Nanobody design against the pilus assembly protein PilZ

The target was the pilus assembly protein PilZ from Sphingomonadaceae, possibly a single domain of it: MGREALNQRDNRRAMRLDVRLAAGLREPGSSQRFDVDVIDLSVVGFRCETSFTLVTGSAVFVTIPGLGPLECTVAWRRGYIYGCEFDRPLHNAVFDHIAAQHRKL

The starting nanobody, numbered sequentially along its chain, was: EVQLQASGGGLVQPGGSLRLSCAASGITVSTYGMSWYRQAPGKQREVVATINLAGSTTYQDSVEGRFTISRDMAKNTVYLQMNSLKPEDTAVYFCNAYLWGDDEYNYWGQGTQVTVSS

Backbone model:
Amino acid sequence: MGREALNQRDNRRAMRLDVRLAAGLREPGSSQRFDVDVIDLSVVGFRCETSFTLVTGSAVFVTIPGLGPLECTVAWRRGYIYGCEFDRPLHNAVFDHIAAQHRKL
Amino acid sequence: EVQLQASGGGLVQPGGSLRLSCAASGITVSTYGMSWYRQAPGKQREVVATINLAGSTTYQDSVEGRFTISRDMAKNTVYLQMNSLKPEDTAVYFCNAYLWGDDEYNYWGQGTQVTVSS
């Protein structure tokens, strides 16, 4: 964590946490929630599994347990797996909180 | 085929400015994360600036306040405006495009040399 910031390396993907989190996605302006399983997470984005069809390039809100809705963008799809990027990277403290509660190896 | 064409490097005095350009083809610059990296002699390549899908920017601490990453959607080009240049900014600068979470999509341009010397 601190070493990453101090070393100024490209580590946007270096801090992936393997998880299995039940989460919700919601399109802006809709009350309908799509259930997804988050399968990994970093400060910059996450991958999730769902049978619902999401449009790449679209904006969605993700609700991760213990956090309020977070703005993100659907980046890509491969089968039932989607890659999503947080519109603003998570603060390190938020990521550490998730890691402490949900770390699975 | 994806191509990233980096340009705009050169020799500049300390305190000077340069603007690097990365013209993209084969992708739309808004559908990828776009970054500038640099590599000084004898050092590892390091990220300098990133602009993400939503347009949010992040910077290496040593350049924050001096460098600005931006993109021009009409020209499908990403820029790095470098102000208040210092000798330690001397490096080869590279443009990068990638999709987070998909390691197979990671594209690099050729480097452009920036030399800051009095």
């Amino acid at each position: 964590m601190g070493r990453e910031a101090l070393n100024q390396r490209d580590n946007r993907r270096a801090m992936r946490l393997d998880v299995r989190l039940a989460a919700g996605l919601r399109e802006p302006g809709s009350s309908q929630r799509f259930d997804v399983d988050v399968i990994d997470l970093s400060v910059v984005g996450f991958r999730c599994e769902t049978s619902f069809t999401l449009v790449t390039g679209s904006a969605v809100f993700v609700t991760i347990p213990g956090l309020g809705p977070l703005e993100c963008t659907v980046a890509w799809r491969r089968g039932y797996i989607y890659g999503c990027e947080f519109d603003r990277p998570l603060h390190n403290a938020v990521f550490d909180h998730i890691a402490a509660q949900h770390r699975k190896l | 085929e994806v191509q990233l064409q980096a340009s705009g490097g050169g020799l500049v005095q300390p305190g000077g400015s340069l603007r690097l350009s990365c013209a993209a083809s084969g992708i739309t610059v808004s559908t990828y994360g776009m970054s500038w990296y640099r590599q000084a002699p004898g050092k590892q390549r390091e990220v300098v600036a990133t602009i993400n899908l939503a347009g949010s920017t992040t910077y290496q601490d040593s350049v924050e306040g001096r460098f600005t990453i931006s993109r021009d959607m009409a020209k499908n080009t990403v820029y790095l405006q470098m102000n208040s240049l210092k000798p330690e900014d001397t490096a080869v600068y590279f443009c990068n495009a990638y999709l987070w979470g998909d390691d197979e999509y990671n594209y690099w341009g050729q480097g452009t040399q920036v030399t800051v010397s009095s």

All structures and outcomes here were computed from predictions of the binding interface, and none was measured.

1. The first mutant carried histidine in place of Ser56, in the nanobody's CDR2, and was predicted to improve binding over the starting design. The serine had only grazed the target's Asp87 and Arg88, whereas the histidine rested against Arg88 and Pro89. Its larger, flat ring probably reached a stretch of target loop that serine was too short to cover. This mutant became the current lead.

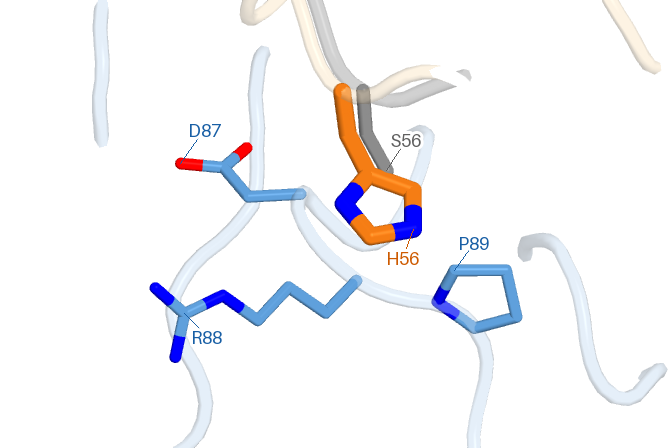
Histidine in place of Ser56 near Asp87, Arg88 and Pro89, with the old side chain gray, the new one orange and the target's residues blue. In every panel, a dashed line is a polar contact in that particular model; some don't hold up in repeat predictions, and the text doesn't count them.

2. With leucine in place of Tyr98, in CDR3, the modelled interface deteriorated sharply. The tyrosine had brushed the target's Glu85, and the leucine just brushed Arg13. The nanobody settled differently, its Trp100 gaining contact with the target's Arg47 while its Glu104 lost a salt bridge to Arg78. Tyrosine may therefore have mattered more for positioning the loop than for touching the target. The replacement was dropped.

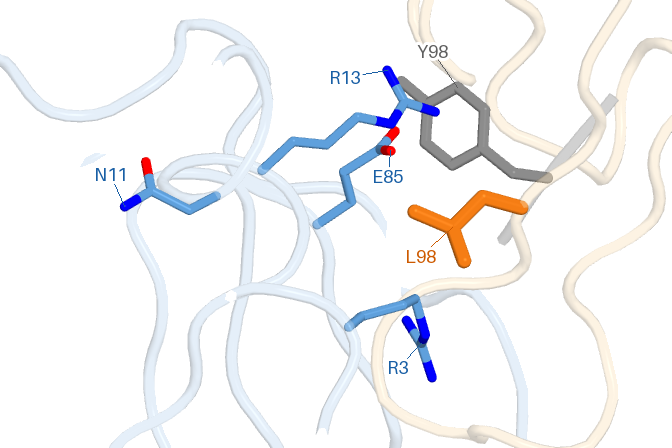
Leucine in place of Tyr98, with the target's Arg3, Asn11, Arg13 and Glu85.

3. Tyrosine in place of Asn96, at the base of CDR3, scored below the current lead and was set aside. Neither residue made lasting contact with the target, although the nanobody's placement changed. The contacts did not explain the loss.

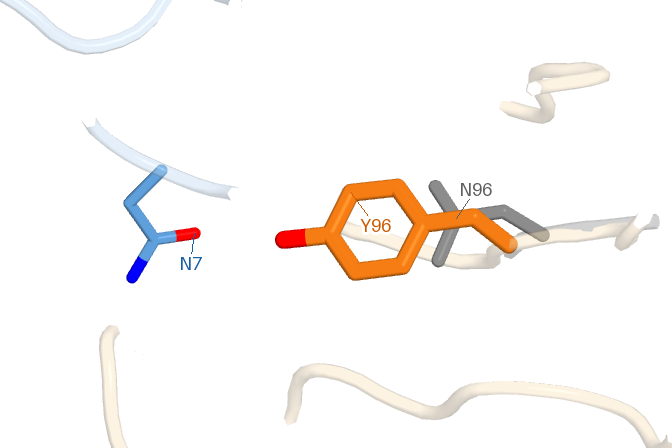
Tyrosine in place of Asn96, with the target's Asn7.

4. Asparagine in place of Tyr98 was predicted to impair binding. The light touch on the target's Glu85 disappeared, the asparagine found no regular partner, and the nanobody moved. Since a hydrophobic and a polar substitute had both fallen short, the aromatic ring or its bulk may have helped support CDR3. Tyr98 stayed.

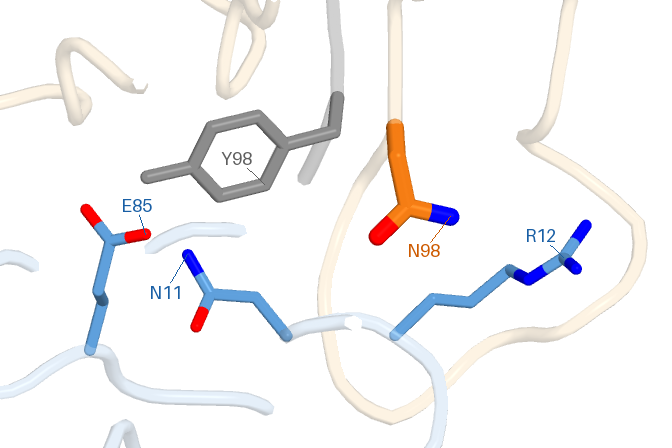
Asparagine in place of Tyr98, with the target's Asn11, Arg12 and Glu85.

5. With threonine in place of Trp100, in CDR3, the modelled interface improved. Tryptophan had spread across the target's Arg16, Ser42, Val44, Gly45 and Phe46. Threonine kept the Val44 contact and the hydrogen bond from its own backbone to Trp76, and it now lay against Glu85 and hydrogen-bonded to it. The nanobody repositioned, and its framework residue Tyr37 left the target's Asp10. A small hydroxyl-bearing side chain suited to the nearby carboxylate apparently outweighed broad aromatic coverage. This mutant became the current lead, with His56 carried forward.

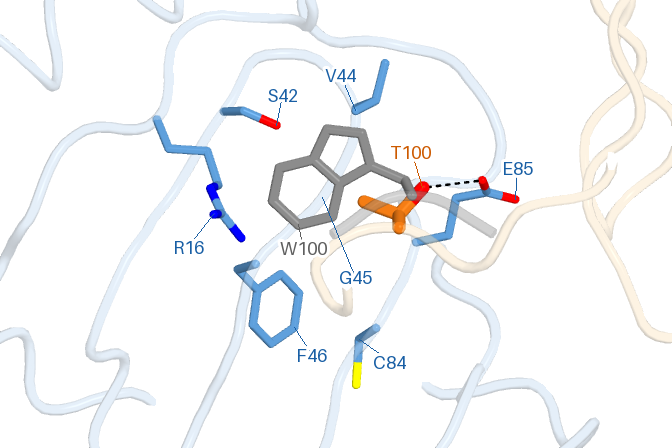
Threonine in place of Trp100, with target residues including Arg16, Ser42, Val44, Gly45, Phe46 and Glu85.

6. Alanine in place of Leu53, in CDR2, scored far below the current lead. Leucine had nestled against Thr73, Ala75 and Glu85 on the target's strands, with its backbone hydrogen-bonded to Glu85. Alanine retained only a faint contact with Glu85, and the binding orientation changed. A methyl group was probably too small to cover this patch and hold the backbone in position. Leu53 was kept.

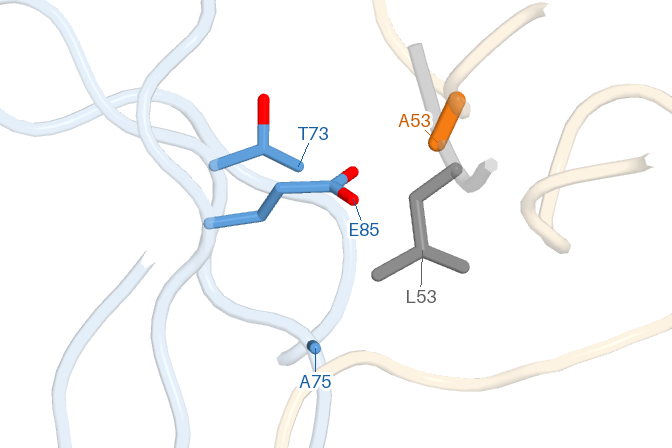
Alanine in place of Leu53, with the target's Thr73, Ala75 and Glu85.

7. Serine in place of Asn52, also in CDR2, was predicted to impair binding severely. Asparagine had sat against the target's Glu85 and formed hydrogen bonds to the backbone of Phe86 and Asp87. The serine mutant could not be placed reliably on the target, so its contacts were unknown. An amide can donate and accept hydrogen bonds at a reach that a short hydroxyl side chain probably could not match. The current lead stood.

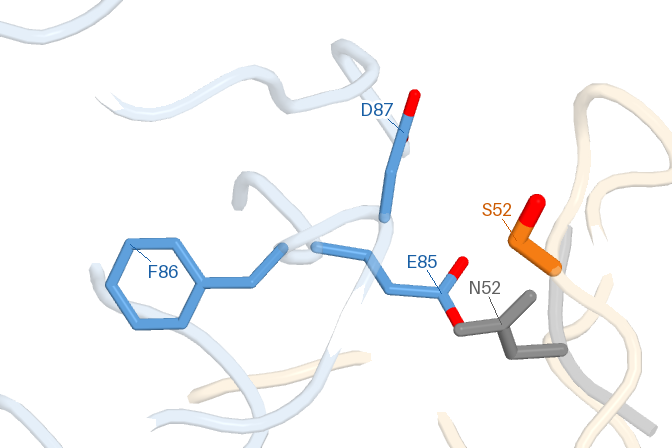
Serine in place of Asn52, with the target's Glu85, Phe86 and Asp87.

8. The modelled interface deteriorated greatly with proline in place of Leu99, in CDR3. Leucine had leaned on the target's Trp76, a natural partner for a hydrophobic side chain, while the mutant yielded no trustworthy arrangement of the complex. Proline may have removed that contact, or constrained the loop just where the backbone of the neighbouring Thr100 bonded to Trp76. It was not retained.

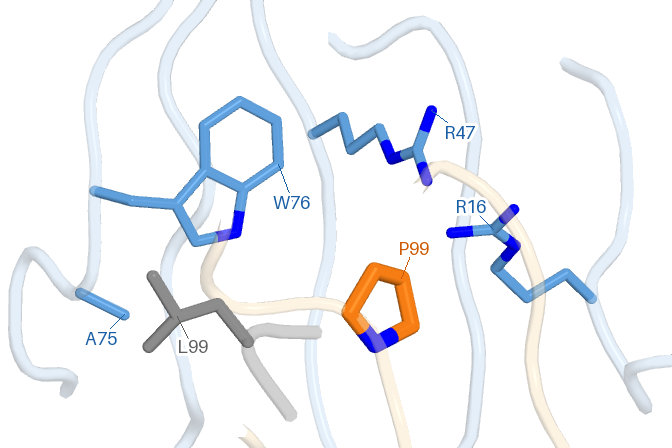
Proline in place of Leu99, with the target's Arg16, Arg47, Ala75 and Trp76.

9. Threonine in place of Asn52 scored far below the current lead. As with serine, the prediction left the nanobody's position uncertain. Threonine is closer to asparagine in size but still offers only a short-reaching hydroxyl, which again suggested that the amide was needed to meet the target's backbone at Phe86 and Asp87. Asn52 remained.

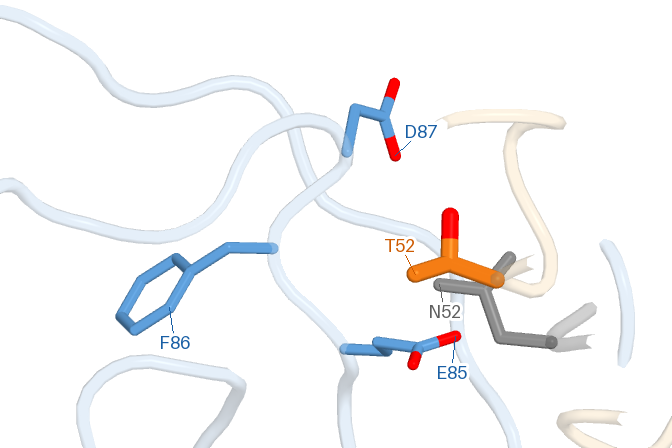
Threonine in place of Asn52, with the target's Glu85, Phe86 and Asp87.

10. Methionine in place of Ala54, in CDR2, was predicted to impair binding substantially. Both residues touched the target's Asp87, but the nanobody shifted and its Trp108 came against the target's Leu6. The contacts alone did not account for so large a loss. Possibly a long, nonpolar side chain fitted poorly beside the aspartate and displaced CDR2. The replacement was discarded.

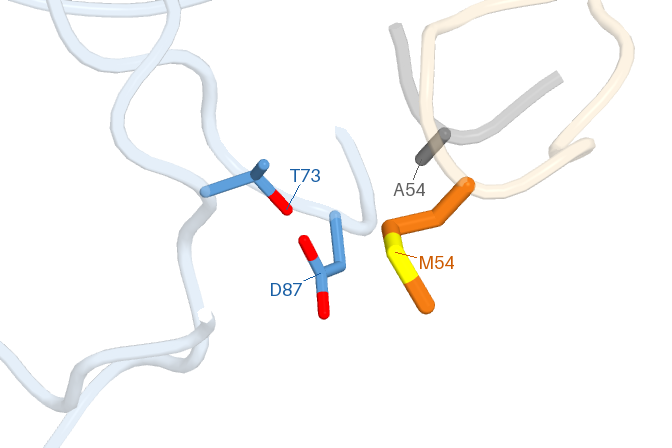
Methionine in place of Ala54, with the target's Thr73 and Asp87.

11. With arginine in place of Gly101, in CDR3, the modelled interface deteriorated. Glycine had only skimmed the target's Arg16, Arg47 and Trp76. Arginine pressed against Arg16, Gly45, Phe46 and Arg47 and made a salt bridge with Asp40, but this brought its positive charge close to those of Arg16 and Arg47. As the nanobody moved, its Tyr98 gained a hydrogen bond to Glu85 and its Tyr105 met Arg78, while Thr100 lost its Val44 contact and its hydrogen bond to Glu85. Repulsion and the disturbance of Thr100 probably cost more than the new contacts returned. Gly101 was kept.

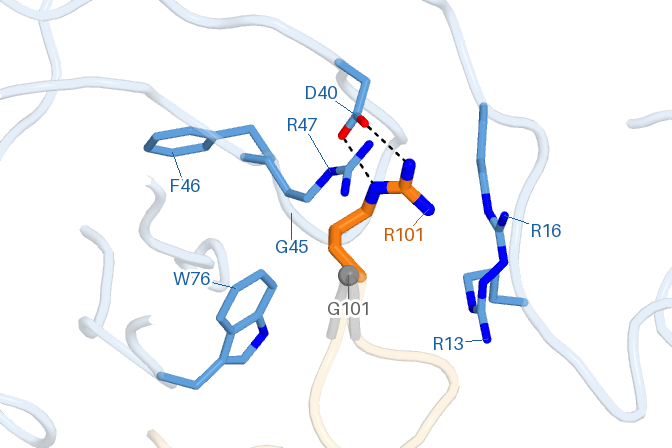
Arginine in place of Gly101, with target residues including Arg16, Asp40, Gly45, Phe46 and Arg47.

12. Tyrosine in place of Leu53 scored far below the current lead. Leucine had fitted against the target's Thr73, Ala75 and Glu85, but no dependable complex emerged for the mutant. Taken with the alanine result, this suggested a site selective for size and shape, where alanine offered too little and a rigid, polar-tipped ring too much. The current lead was unchanged.

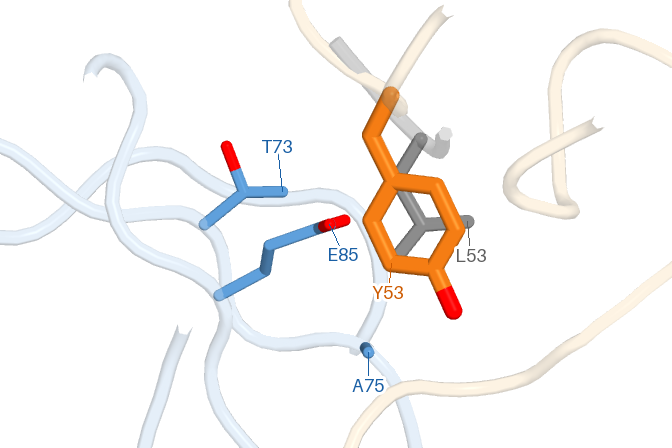
Tyrosine in place of Leu53, with the target's Thr73, Ala75 and Glu85.

13. Asparagine in place of Tyr32, in CDR1, was predicted to improve binding. Neither side chain engaged the target consistently, so direct contacts offered no explanation. The nanobody did adjust its position, and an indirect effect on the neighbouring loops was possible. This mutant became the current lead, adding Asn32 to His56 and Thr100.

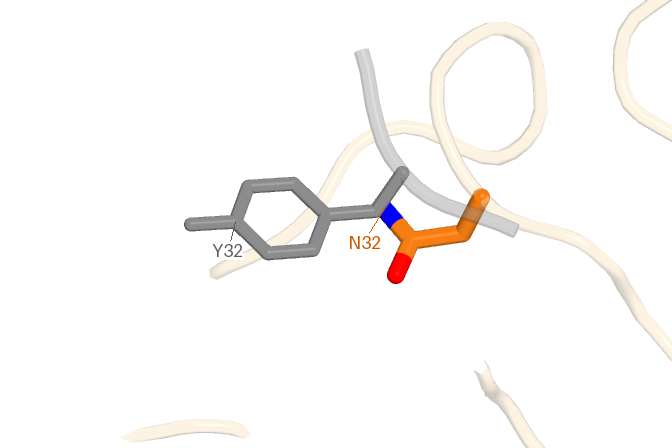
Asparagine in place of Tyr32, with no target residue near enough to be drawn.

14. Threonine in place of Asn52, now in the design carrying Asn32, made the modelled interface deteriorate steeply. This time the mutant could be placed, though in an altered position. Threonine still touched the target's Glu85 but lacked the hydrogen bonds to the backbone of Phe86 and Asp87. That supported the inference that these bonds were asparagine's main contribution, and Asn52 was again retained.

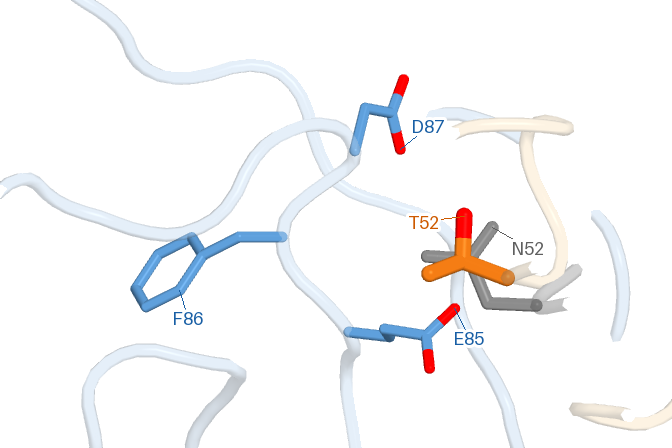
Threonine in place of Asn52 in the Asn32 background, with the target's Glu85, Phe86 and Asp87.

15. Tyrosine in place of Thr100 scored below the current lead. Much like the original tryptophan, it covered the target's Arg16, Ser42, Val44, Gly45 and Phe46 and kept the backbone hydrogen bond to Trp76. It also hydrogen-bonded to Asp40, Ser42 and the backbone of Gly45, but the nanobody shifted and threonine's bond to Glu85 was gone. Both aromatic residues thus trailed threonine despite touching more of the target, perhaps because a compact residue bonded to Glu85 let the loop sit better. Thr100 stayed.

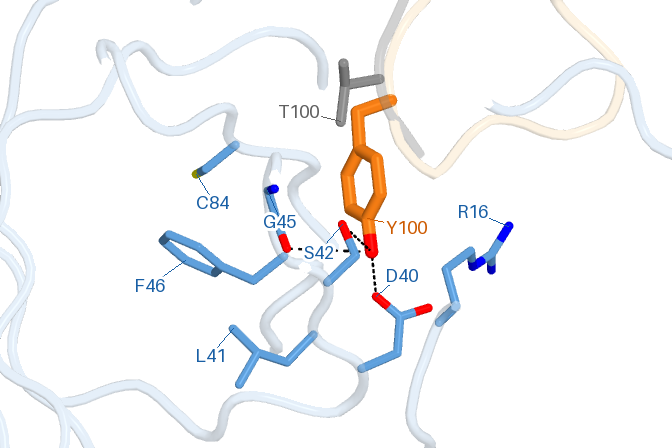
Tyrosine in place of Thr100, with target residues including Arg16, Asp40, Ser42, Gly45 and Phe46.

16. Lysine in place of Asn106, in CDR3, left predicted binding essentially unchanged. The nanobody moved, but neither residue held any persistent contact with the target, consistent with a position that could tolerate the added charge. The replacement was not carried forward.

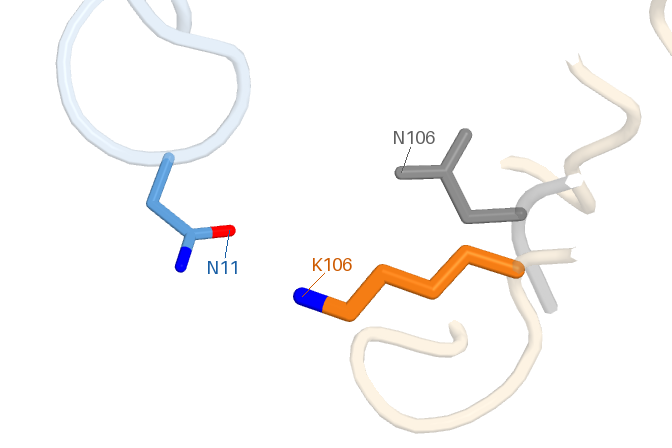
Lysine in place of Asn106, with the target's Asn11.

17. Isoleucine in place of Asn96 was predicted to impair binding. Once more, neither residue at this position had a stable target partner, but the nanobody reoriented and its His56 lost contact with the target's Arg88. As both isoleucine and tyrosine had fared worse here, asparagine may have helped set the shape of CDR3 and, through it, the placement of the whole nanobody. Asn96 was kept.

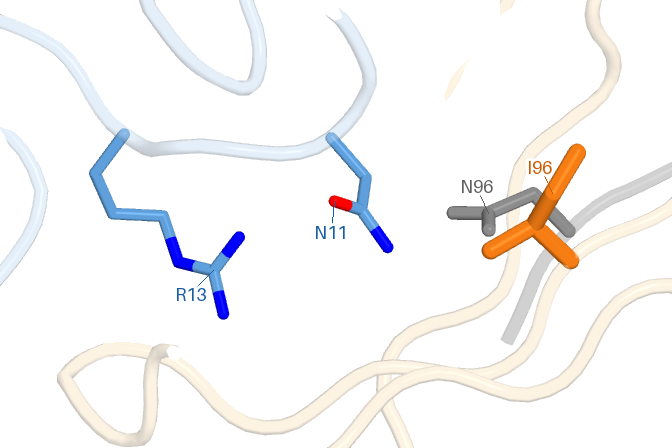
Isoleucine in place of Asn96, with the target's Asn11 and Arg13.

The best design overall was mutant 13, with asparagine in place of Tyr32, histidine in place of Ser56 and threonine in place of Trp100. It scored far above the starting design, and its interface was predicted with confidence.

Its sequence was: EVQLQASGGGLVQPGGSLRLSCAASGITVSTNGMSWYRQAPGKQREVVATINLAGHTTYQDSVEGRFTISRDMAKNTVYLQMNSLKPEDTAVYFCNAYLTGDDEYNYWGQGTQVTVSS

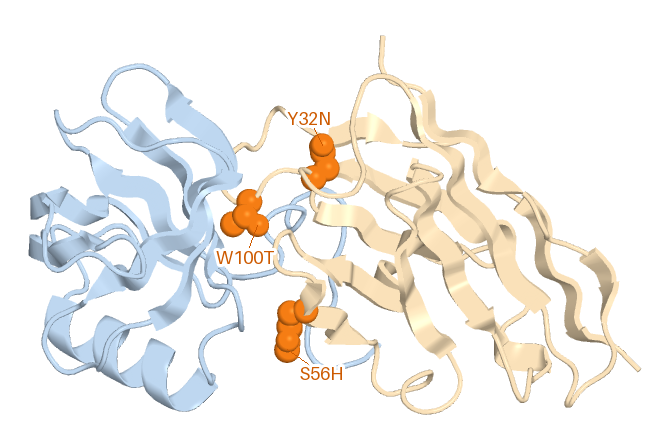
The whole final complex, with the target pale blue, the nanobody pale orange and the side chains that differ from the start as orange spheres.

Against this target, the predictions favored a closely fitted CDR2 around the target's Glu85 and the loop that follows it. They called for asparagine at nanobody position 52 to bond with the backbone of Phe86 and Asp87, and a medium-sized hydrophobic leucine at 53 against Thr73, Ala75 and Glu85. They also preferred a small alanine at 54 beside Asp87, and a histidine ring at 56 to reach Arg88 and Pro89.

In CDR3, they favored the hydrophobic Leu99 against the target's Trp76, and a compact Thr100 touching Val44 and hydrogen-bonding to Glu85 and Trp76. Acidic side chains complemented the target's arginines, with Asp102 lying against Trp76 and pairing with Arg78, and Asp103 pairing with Arg16. The framework's Val47 also met the target's Leu6, although these last three nanobody positions were never varied. Asn32, Asn96 and Tyr98 were preferred despite little or no direct contact.

The predictions disfavored short hydroxyl side chains at 52, a much smaller or an aromatic residue at 53, a long methionine at 54, proline at 99, aromatic rings at 100, and arginine at 101 beside the target's Arg16 and Arg47. Overall, they favored well-placed hydrogen bonds and side chains sized to their sites over simply covering more of the target.